Substitutions in a minibinder against a TrfB domain protein

The target is a TrfB transcriptional repressor domain-containing protein from Ralstonia pseudosolanacearum, and the binder is a helical protein of 78 residues. Every structure and every effect on binding described here is predicted by computation, not measured.

Target sequence: MRENAGLGAPFGDKSREIAYLVIVEGYQQTVAASKHKVTRQWVHQVVKRYIEAFADLEGAGLWVTQSFELPNTLVKPLTTFLQKIKGQKNLNKIDAAVDGVIQALSAQSKRLK

Starting design: NPFAEVRPFAELRALVAGLPRRERRRYERLIDLAEPAAALLARAERSGVRIPRRQRRLSLKIIAIMARVQERLERRQQ

Predicted starting complex, target first:
Amino acid sequence: MRENAGLGAPFGDKSREIAYLVIVEGYQQTVAASKHKVTRQWVHQVVKRYIEAFADLEGAGLWVTQSFELPNTLVKPLTTFLQKIKGQKNLNKIDAAVDGVIQALSAQSKRLK
Amino acid sequence: NPFAEVRPFAELRALVAGLPRRERRRYERLIDLAEPAAALLARAERSGVRIPRRQRRLSLKIIAIMARVQERLERRQQ
Repeated sequence: MRENAGLGAPFGDKSREIAYLVIVEGYQQTVAASKHKVTRQWVHQVVKRYIEAFADLEGAGLWVTQSFELPNTLVKPLTTFLQKIKGQKNLNKIDAAVDGVIQALSAQSKRLK
Repeated sequence: NPFAEVRPFAELRALVAGLPRRERRRYERLIDLAEPAAALLARAERSGVRIPRRQRRLSLKIIAIMARVQERLERRQQ
């Protein structure tokens, strides 16, 4: 079974077992490769994908790609905001900013009833 | 004890269960690694067993990310 999919695809059982050995049990990648009869480079990619999946959650949580139609006046402010969130390293600032936007959207949605 | 402040993973799993299926499965797979990592670190701390610095640092970061995820999910349910 080959694990070429990005963050949006399920991790396989073999990949989970390899990640468990290296990340949780602390085995060297060469040892995990021998145990599962795969290359060390394959183990490296599995571990990397898991670490990147955790890192994606560190910012504003799980990132989802979707298409939206937007009023033209919102495009620049939203794009600027999202770029700044992706570049921000202070997680408390990220959380506060995202929550503030969520609250503003909820408030305006209620007013439009 | 830095591990005593980690919220129960059962609560995190319950929060995640309410998400769309694709997102839920991604969280669950990551929680499946984070939970035993937290348990192993807690056991090592109680027994005085040393964990290599790289392994310890990575596990602590993973646990901190899960705690932050839980806090975000709790806030968004309100």

The binder rests its second and third helices on the target. From the second, Leu30 and Leu33 cover a largely hydrophobic patch that includes the target's Tyr20, Ile23, Val24, Tyr50, Phe54 and Leu57. From the third, Ile62, Ile65 and Met66 converge on the target's Phe54, with salt bridges around the rim. Each step alters the template, meaning the best design so far, and is compared with it.

Step 1. The substitutions are E23D, L30P, A37K and Q55T. Glu23 touches the target's Leu62 and Val64, Leu30 its central patch and Ala37 its Val24, while Gln55 hydrogen-bonds to that valine's backbone. Computed binding goes down sharply, and no reliable pose emerges. Proline probably disrupts the second helix, though any of the four could contribute.

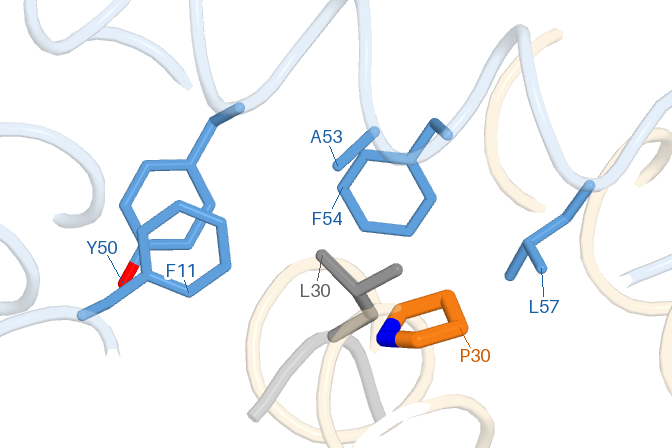
L30P overlaid on the template's pose by the target's Tyr50, Phe54 and Leu57, with the old side chain gray, the new one orange and target residues blue. Only one of the repeated predictions is pictured each time, with dashes for its possible hydrogen bonds; only those that persist from model to model count as bonds in the text.

Step 2. I62M changes a third-helix residue that lies against the target's Phe54. Computed binding is essentially unchanged, so the template stays. Methionine keeps that contact and reaches the target's Ile23, but the binder's Leu33 and Leu58 lose touch with the target's Phe54 and Ile51, respectively. Gain and loss may cancel.

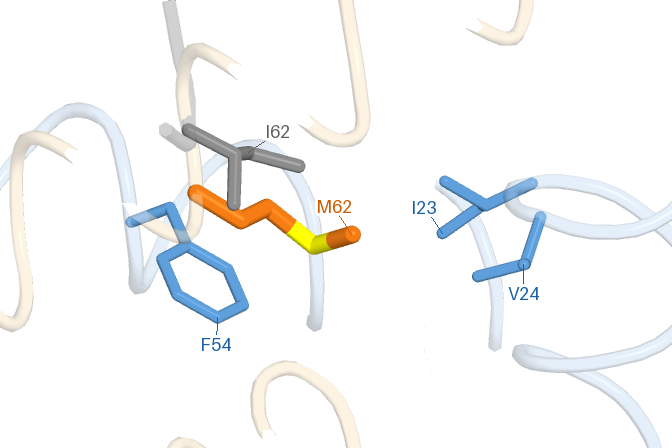
I62M with the target's Ile23, Val24 and Phe54.

Step 3. E23F, R29E, L30F and L58G come together. Besides Glu23 and Leu30, they replace Arg29, which hydrogen-bonds to the backbone of the target's Phe11, and Leu58, which meets its Ile23 and Ile51. The calculation strongly disfavors the variant and cannot place it with confidence. Phenylalanine may crowd the central patch, while glycine gives up packing and tends to loosen a helix.

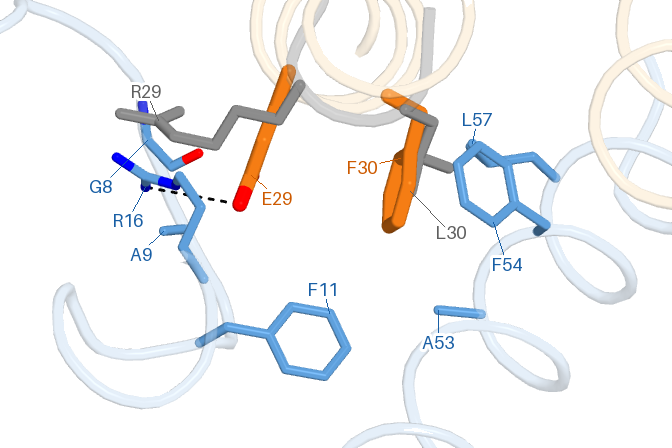
L30F and R29E near the target's Phe11, Arg16, Phe54 and Leu57.

Step 4. L30V, A37Y and I65L alter the central leucine, the alanine beside the target's Val24, and an isoleucine touching its Phe54, Leu57 and Glu58. This is expected to be a much weaker binder. Its pose is uncertain, but valine may reach too little and tyrosine may lack room.

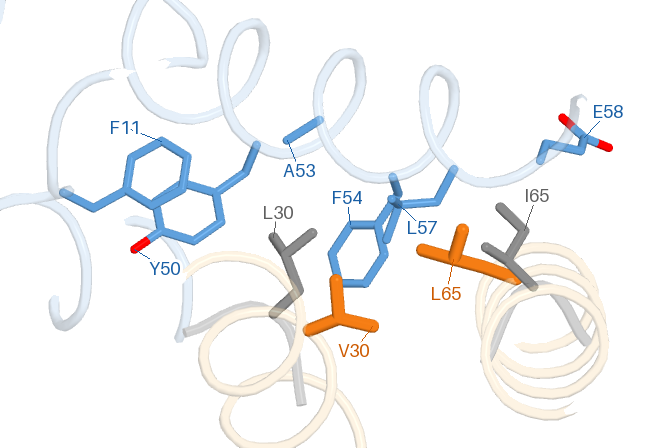
I65L and L30V overlaid on the template's pose by the target's Tyr50, Phe54, Leu57 and Glu58.

Step 5. L30V and I62M, both at residues touching the target's Phe54, are joined by S59M, where serine only grazes its Ile23. Computed binding falls steeply. Met59 reaches the target's Val24 and Met62 its Ile23, but Val30 misses its Tyr50. Since I62M alone is neutral, the shortened side chain at 30 is a plausible cause, although Met59 cannot be excluded.

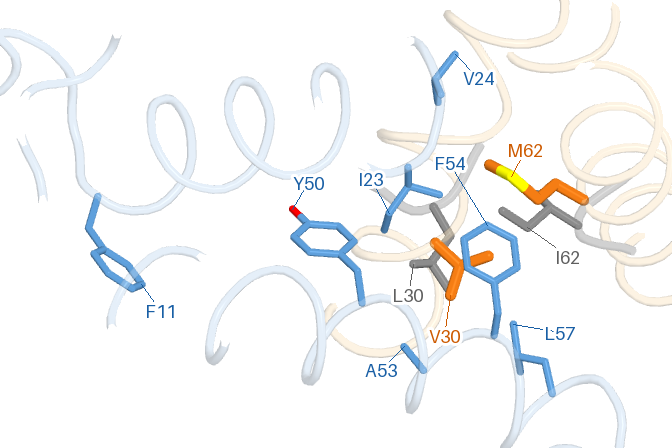
L30V and I62M with the target's Ile23, Tyr50, Phe54 and Leu57.

Step 6. E23D, R25P and R26L fall early in the second helix. Glu23 and Arg26 both touch the target's Leu62, while Arg25 has no lasting contact. The set is heavily disfavored by the calculation, which finds no dependable pose. Proline lacks the backbone hydrogen a helix needs, so it could do harm even without facing the target.

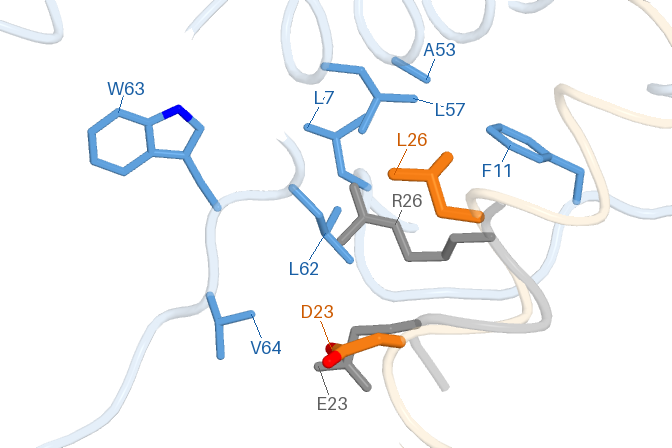
E23D and R26L overlaid on the template's pose by the target's Leu57, Leu62 and Val64.

Step 7. P2V and A14R lie away from the interface, while I62E and I65V replace isoleucines on the target's Phe54. A far weaker binder is expected, with no settled pose. The likeliest reason is Glu62, since burying a charge against a hydrophobic surface is costly.

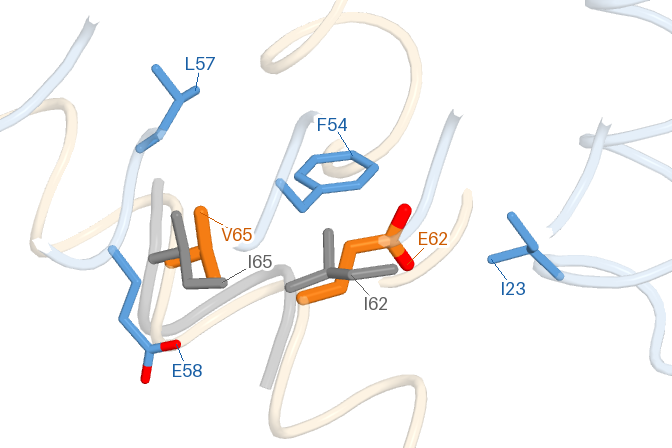
I65V and I62E overlaid on the template's pose by the target's Ile23, Phe54 and Leu57.

Step 8. Q55R replaces the glutamine that hydrogen-bonds to the backbone of the target's Val24 and touches its Gly26. Computed binding goes down by a wide margin. Arginine lies against the target's Val24 and Glu25, and bonds to the backbone of Glu25 instead. This lone substitution suggests that glutamine's length and original hydrogen bond suit the site, though the contacts hardly explain so large a drop.

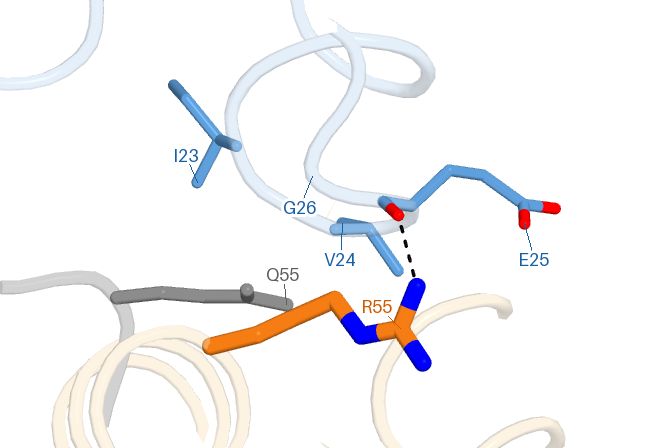
Q55R with the target's Val24, Glu25 and Gly26.

Step 9. R43A and A64R change residues without steady target contacts, and I62L and I65V change the pair on the target's Phe54. The calculation strongly disfavors the combination. With no trustworthy pose to inspect, the cause remains unclear.

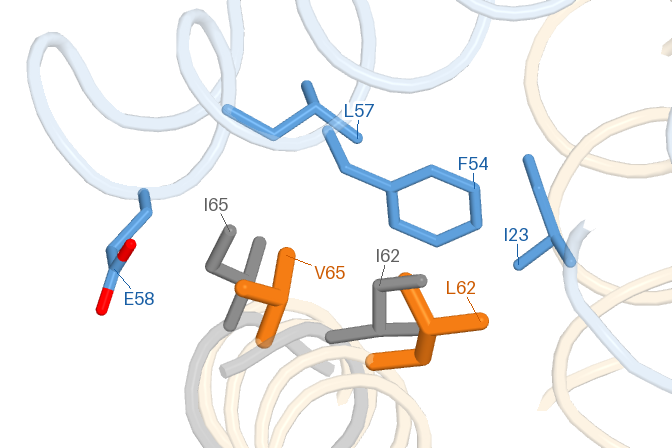
I65V and I62L near the target's Ile23, Phe54, Leu57 and Glu58.

Step 10. The substitutions are R22H, E23I, D32Y and I65K. Arg22 makes no steady contact, Glu23 touches the target's Leu62, Asp32 forms a salt bridge with its Arg16, and Ile65 lies on its Phe54. Computed binding drops greatly, and the pose is unresolved. Losing the salt bridge and putting a charge on the hydrophobic patch could both contribute.

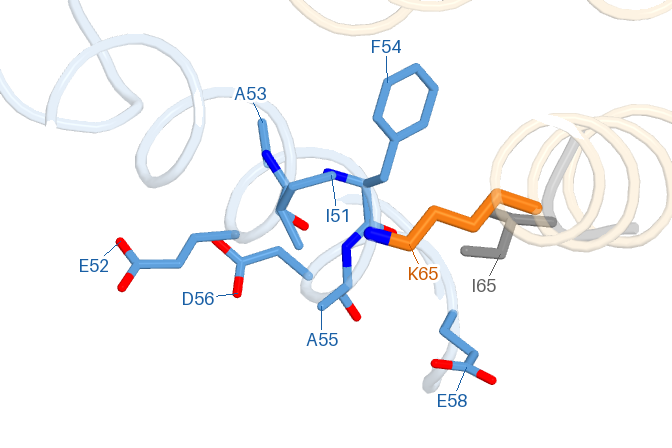
I65K overlaid on the template's pose by the target's Phe54 and Glu58.

Step 11. R29E, L40R, S47E and I62Y are combined. Arg29 meets the target's Phe11, Leu40 brushes its Val24 and Glu25, Ser47 stands clear, and Ile62 touches its Phe54. The variant is expected to be a far weaker binder and has no convincing pose. Tyrosine may be too bulky at 62, but its effect cannot be separated from the rest.

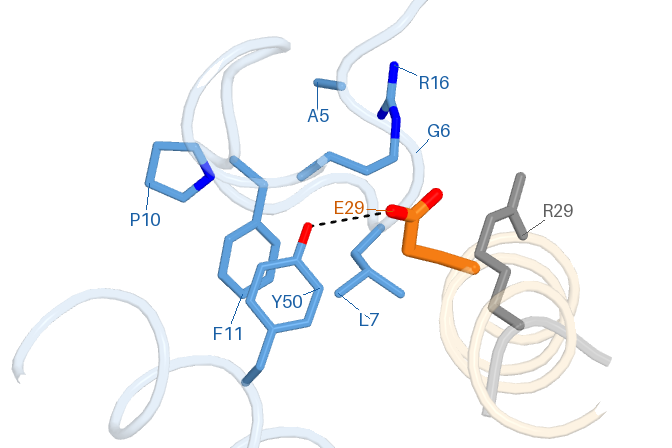
R29E near the target's Phe11, Arg16 and Tyr50.

Step 12. R22K, P36T, I65F and R72E are tested together. Arg22 is free of the target, while Pro36 touches its Tyr20 and Ile65 its Phe54. Arg72 bonds to the target's backbone from Leu57 to Gly59 and pairs with its Asp95. Computed binding plunges, leaving no reliable pose. Glutamate cannot donate those hydrogen bonds and may repel the aspartate, while phenylalanine may overfill position 65.

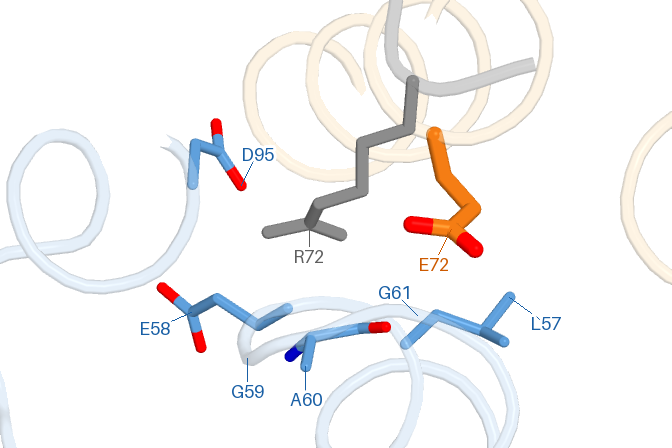
R72E overlaid on the template's pose by the target's Leu57, Glu58, Gly59 and Asp95.

Step 13. E23A, I65V, R68K and R72Q shorten the side chains touching the target's Leu62, Phe54, Leu91 and Asp95, respectively. The result is strongly disfavored by the calculation. Val65 keeps the isoleucine's contacts, but Ala23 loses its partners and Lys68 only skims the target's Glu58. Gln72 trades the arginine's network for a bond to the backbone of the target's Leu62. These losses at the rim probably matter more than the valine.

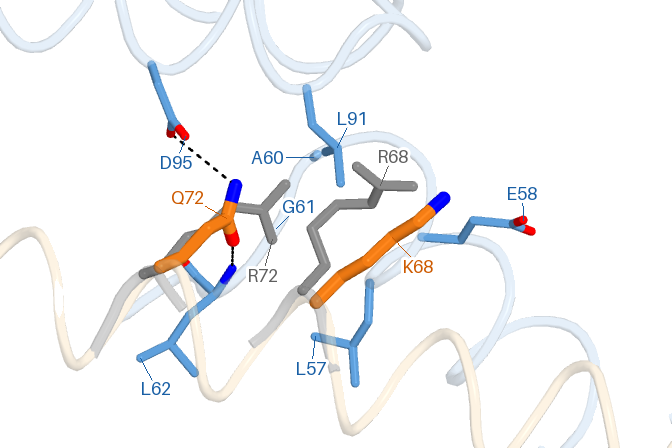
R72Q and R68K with the target's Glu58, Leu62, Leu91 and Asp95.

Step 14. L40K replaces the second-helix leucine that makes only glancing contact with the target's Val24 and Glu25. Computed binding goes up, and this variant becomes the template. Lysine forms a salt bridge with the target's Glu25 and a hydrogen bond to its backbone. A positive charge appears to use this acidic edge better than leucine does, despite minor packing losses elsewhere.

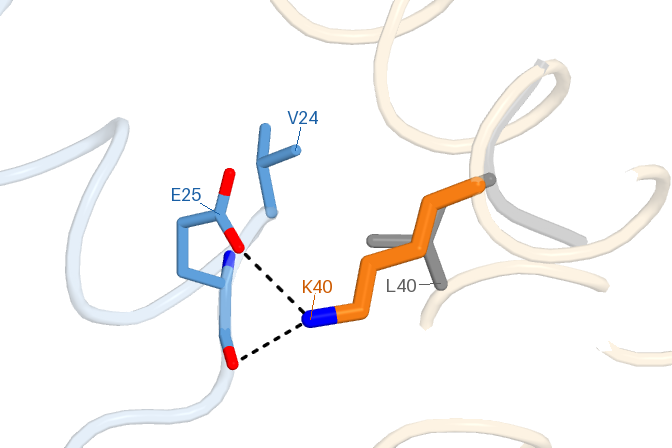
L40K with the target's Val24 and Glu25.

Step 15. S59L, I62M, I65V and R68Q all lie in the third helix. In the template, Ser59 grazes the target's Ile23, both isoleucines touch its Phe54, and Arg68 engages its Leu91, Asn92 and Asp95. The calculation favors the set, which is carried forward with Lys40. The pose shifts: Leu59 covers the target's Ile23 and Val24, Met62 spans its Ile23 and Phe54, Val65 adds its Leu57, and Gln68 bonds to its Gly59 backbone. Fuller hydrophobic coverage may outweigh the lost salt bridge, but no single substitution can be credited.

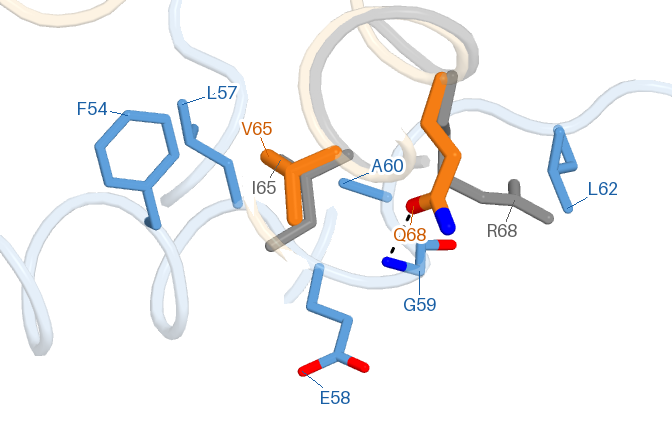
R68Q and I65V by the target's Phe54, Leu57 and Gly59, with the old binder overlaid on the new pose.

Step 16. The substitutions are R29A, K61W and I63V. Arg29 rests on the target's Phe11, Lys61 forms a salt bridge with its Glu58, and Ile63 has no steady contact. The variant is expected to be a stronger binder and becomes the template. The pose moves again, with Ala29 still on the target's Phe11 and Val63 still clear. Trp61 spreads across the target's Ile51, Phe54, Ala55 and Glu58, and hydrogen-bonds to that glutamate. Its broad ring is the likeliest source of the gain, although it is not tested alone.

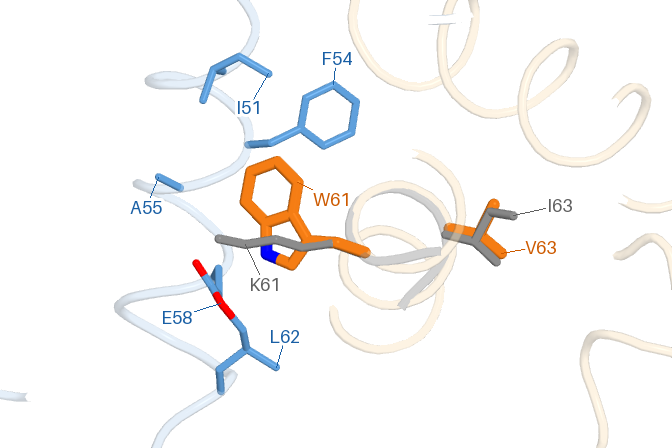
K61W and I63V with the target's Ile51, Phe54, Ala55 and Glu58, the old binder overlaid on the new pose.

The best design overall carries R29A, L40K, S59L, K61W, I62M, I63V, I65V and R68Q. It is predicted to bind far better than the starting design, with a confidently modelled interface.

Final design: NPFAEVRPFAELRALVAGLPRRERRRYEALIDLAEPAAAKLARAERSGVRIPRRQRRLLLWMVAVMAQVQERLERRQQ

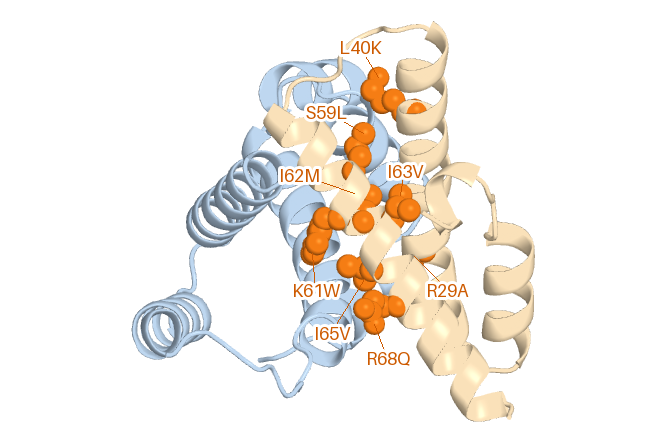
The final complex, with the target pale blue, the binder pale orange and side chains that differ from the start as orange spheres.

The predictions favor broad hydrophobic coverage of the target's Ile23, Val24, Tyr50, Phe54 and Leu57. The binder supplies it with leucines at 30, 33, 58 and 59, methionines at 62 and 66, a small aliphatic residue at 65 and tryptophan at 61. At the rim, the calculation prefers lysine at 40, facing the target's Glu25, and glutamine over arginine at 55, bonded to its Val24 backbone. These two preferences rest on single substitutions. Less certainly, because the evidence comes from combinations, the predictions favor retaining Leu30 and Arg72, avoiding new prolines within the second helix, and keeping charges and bulky aromatics out of positions 62 and 65.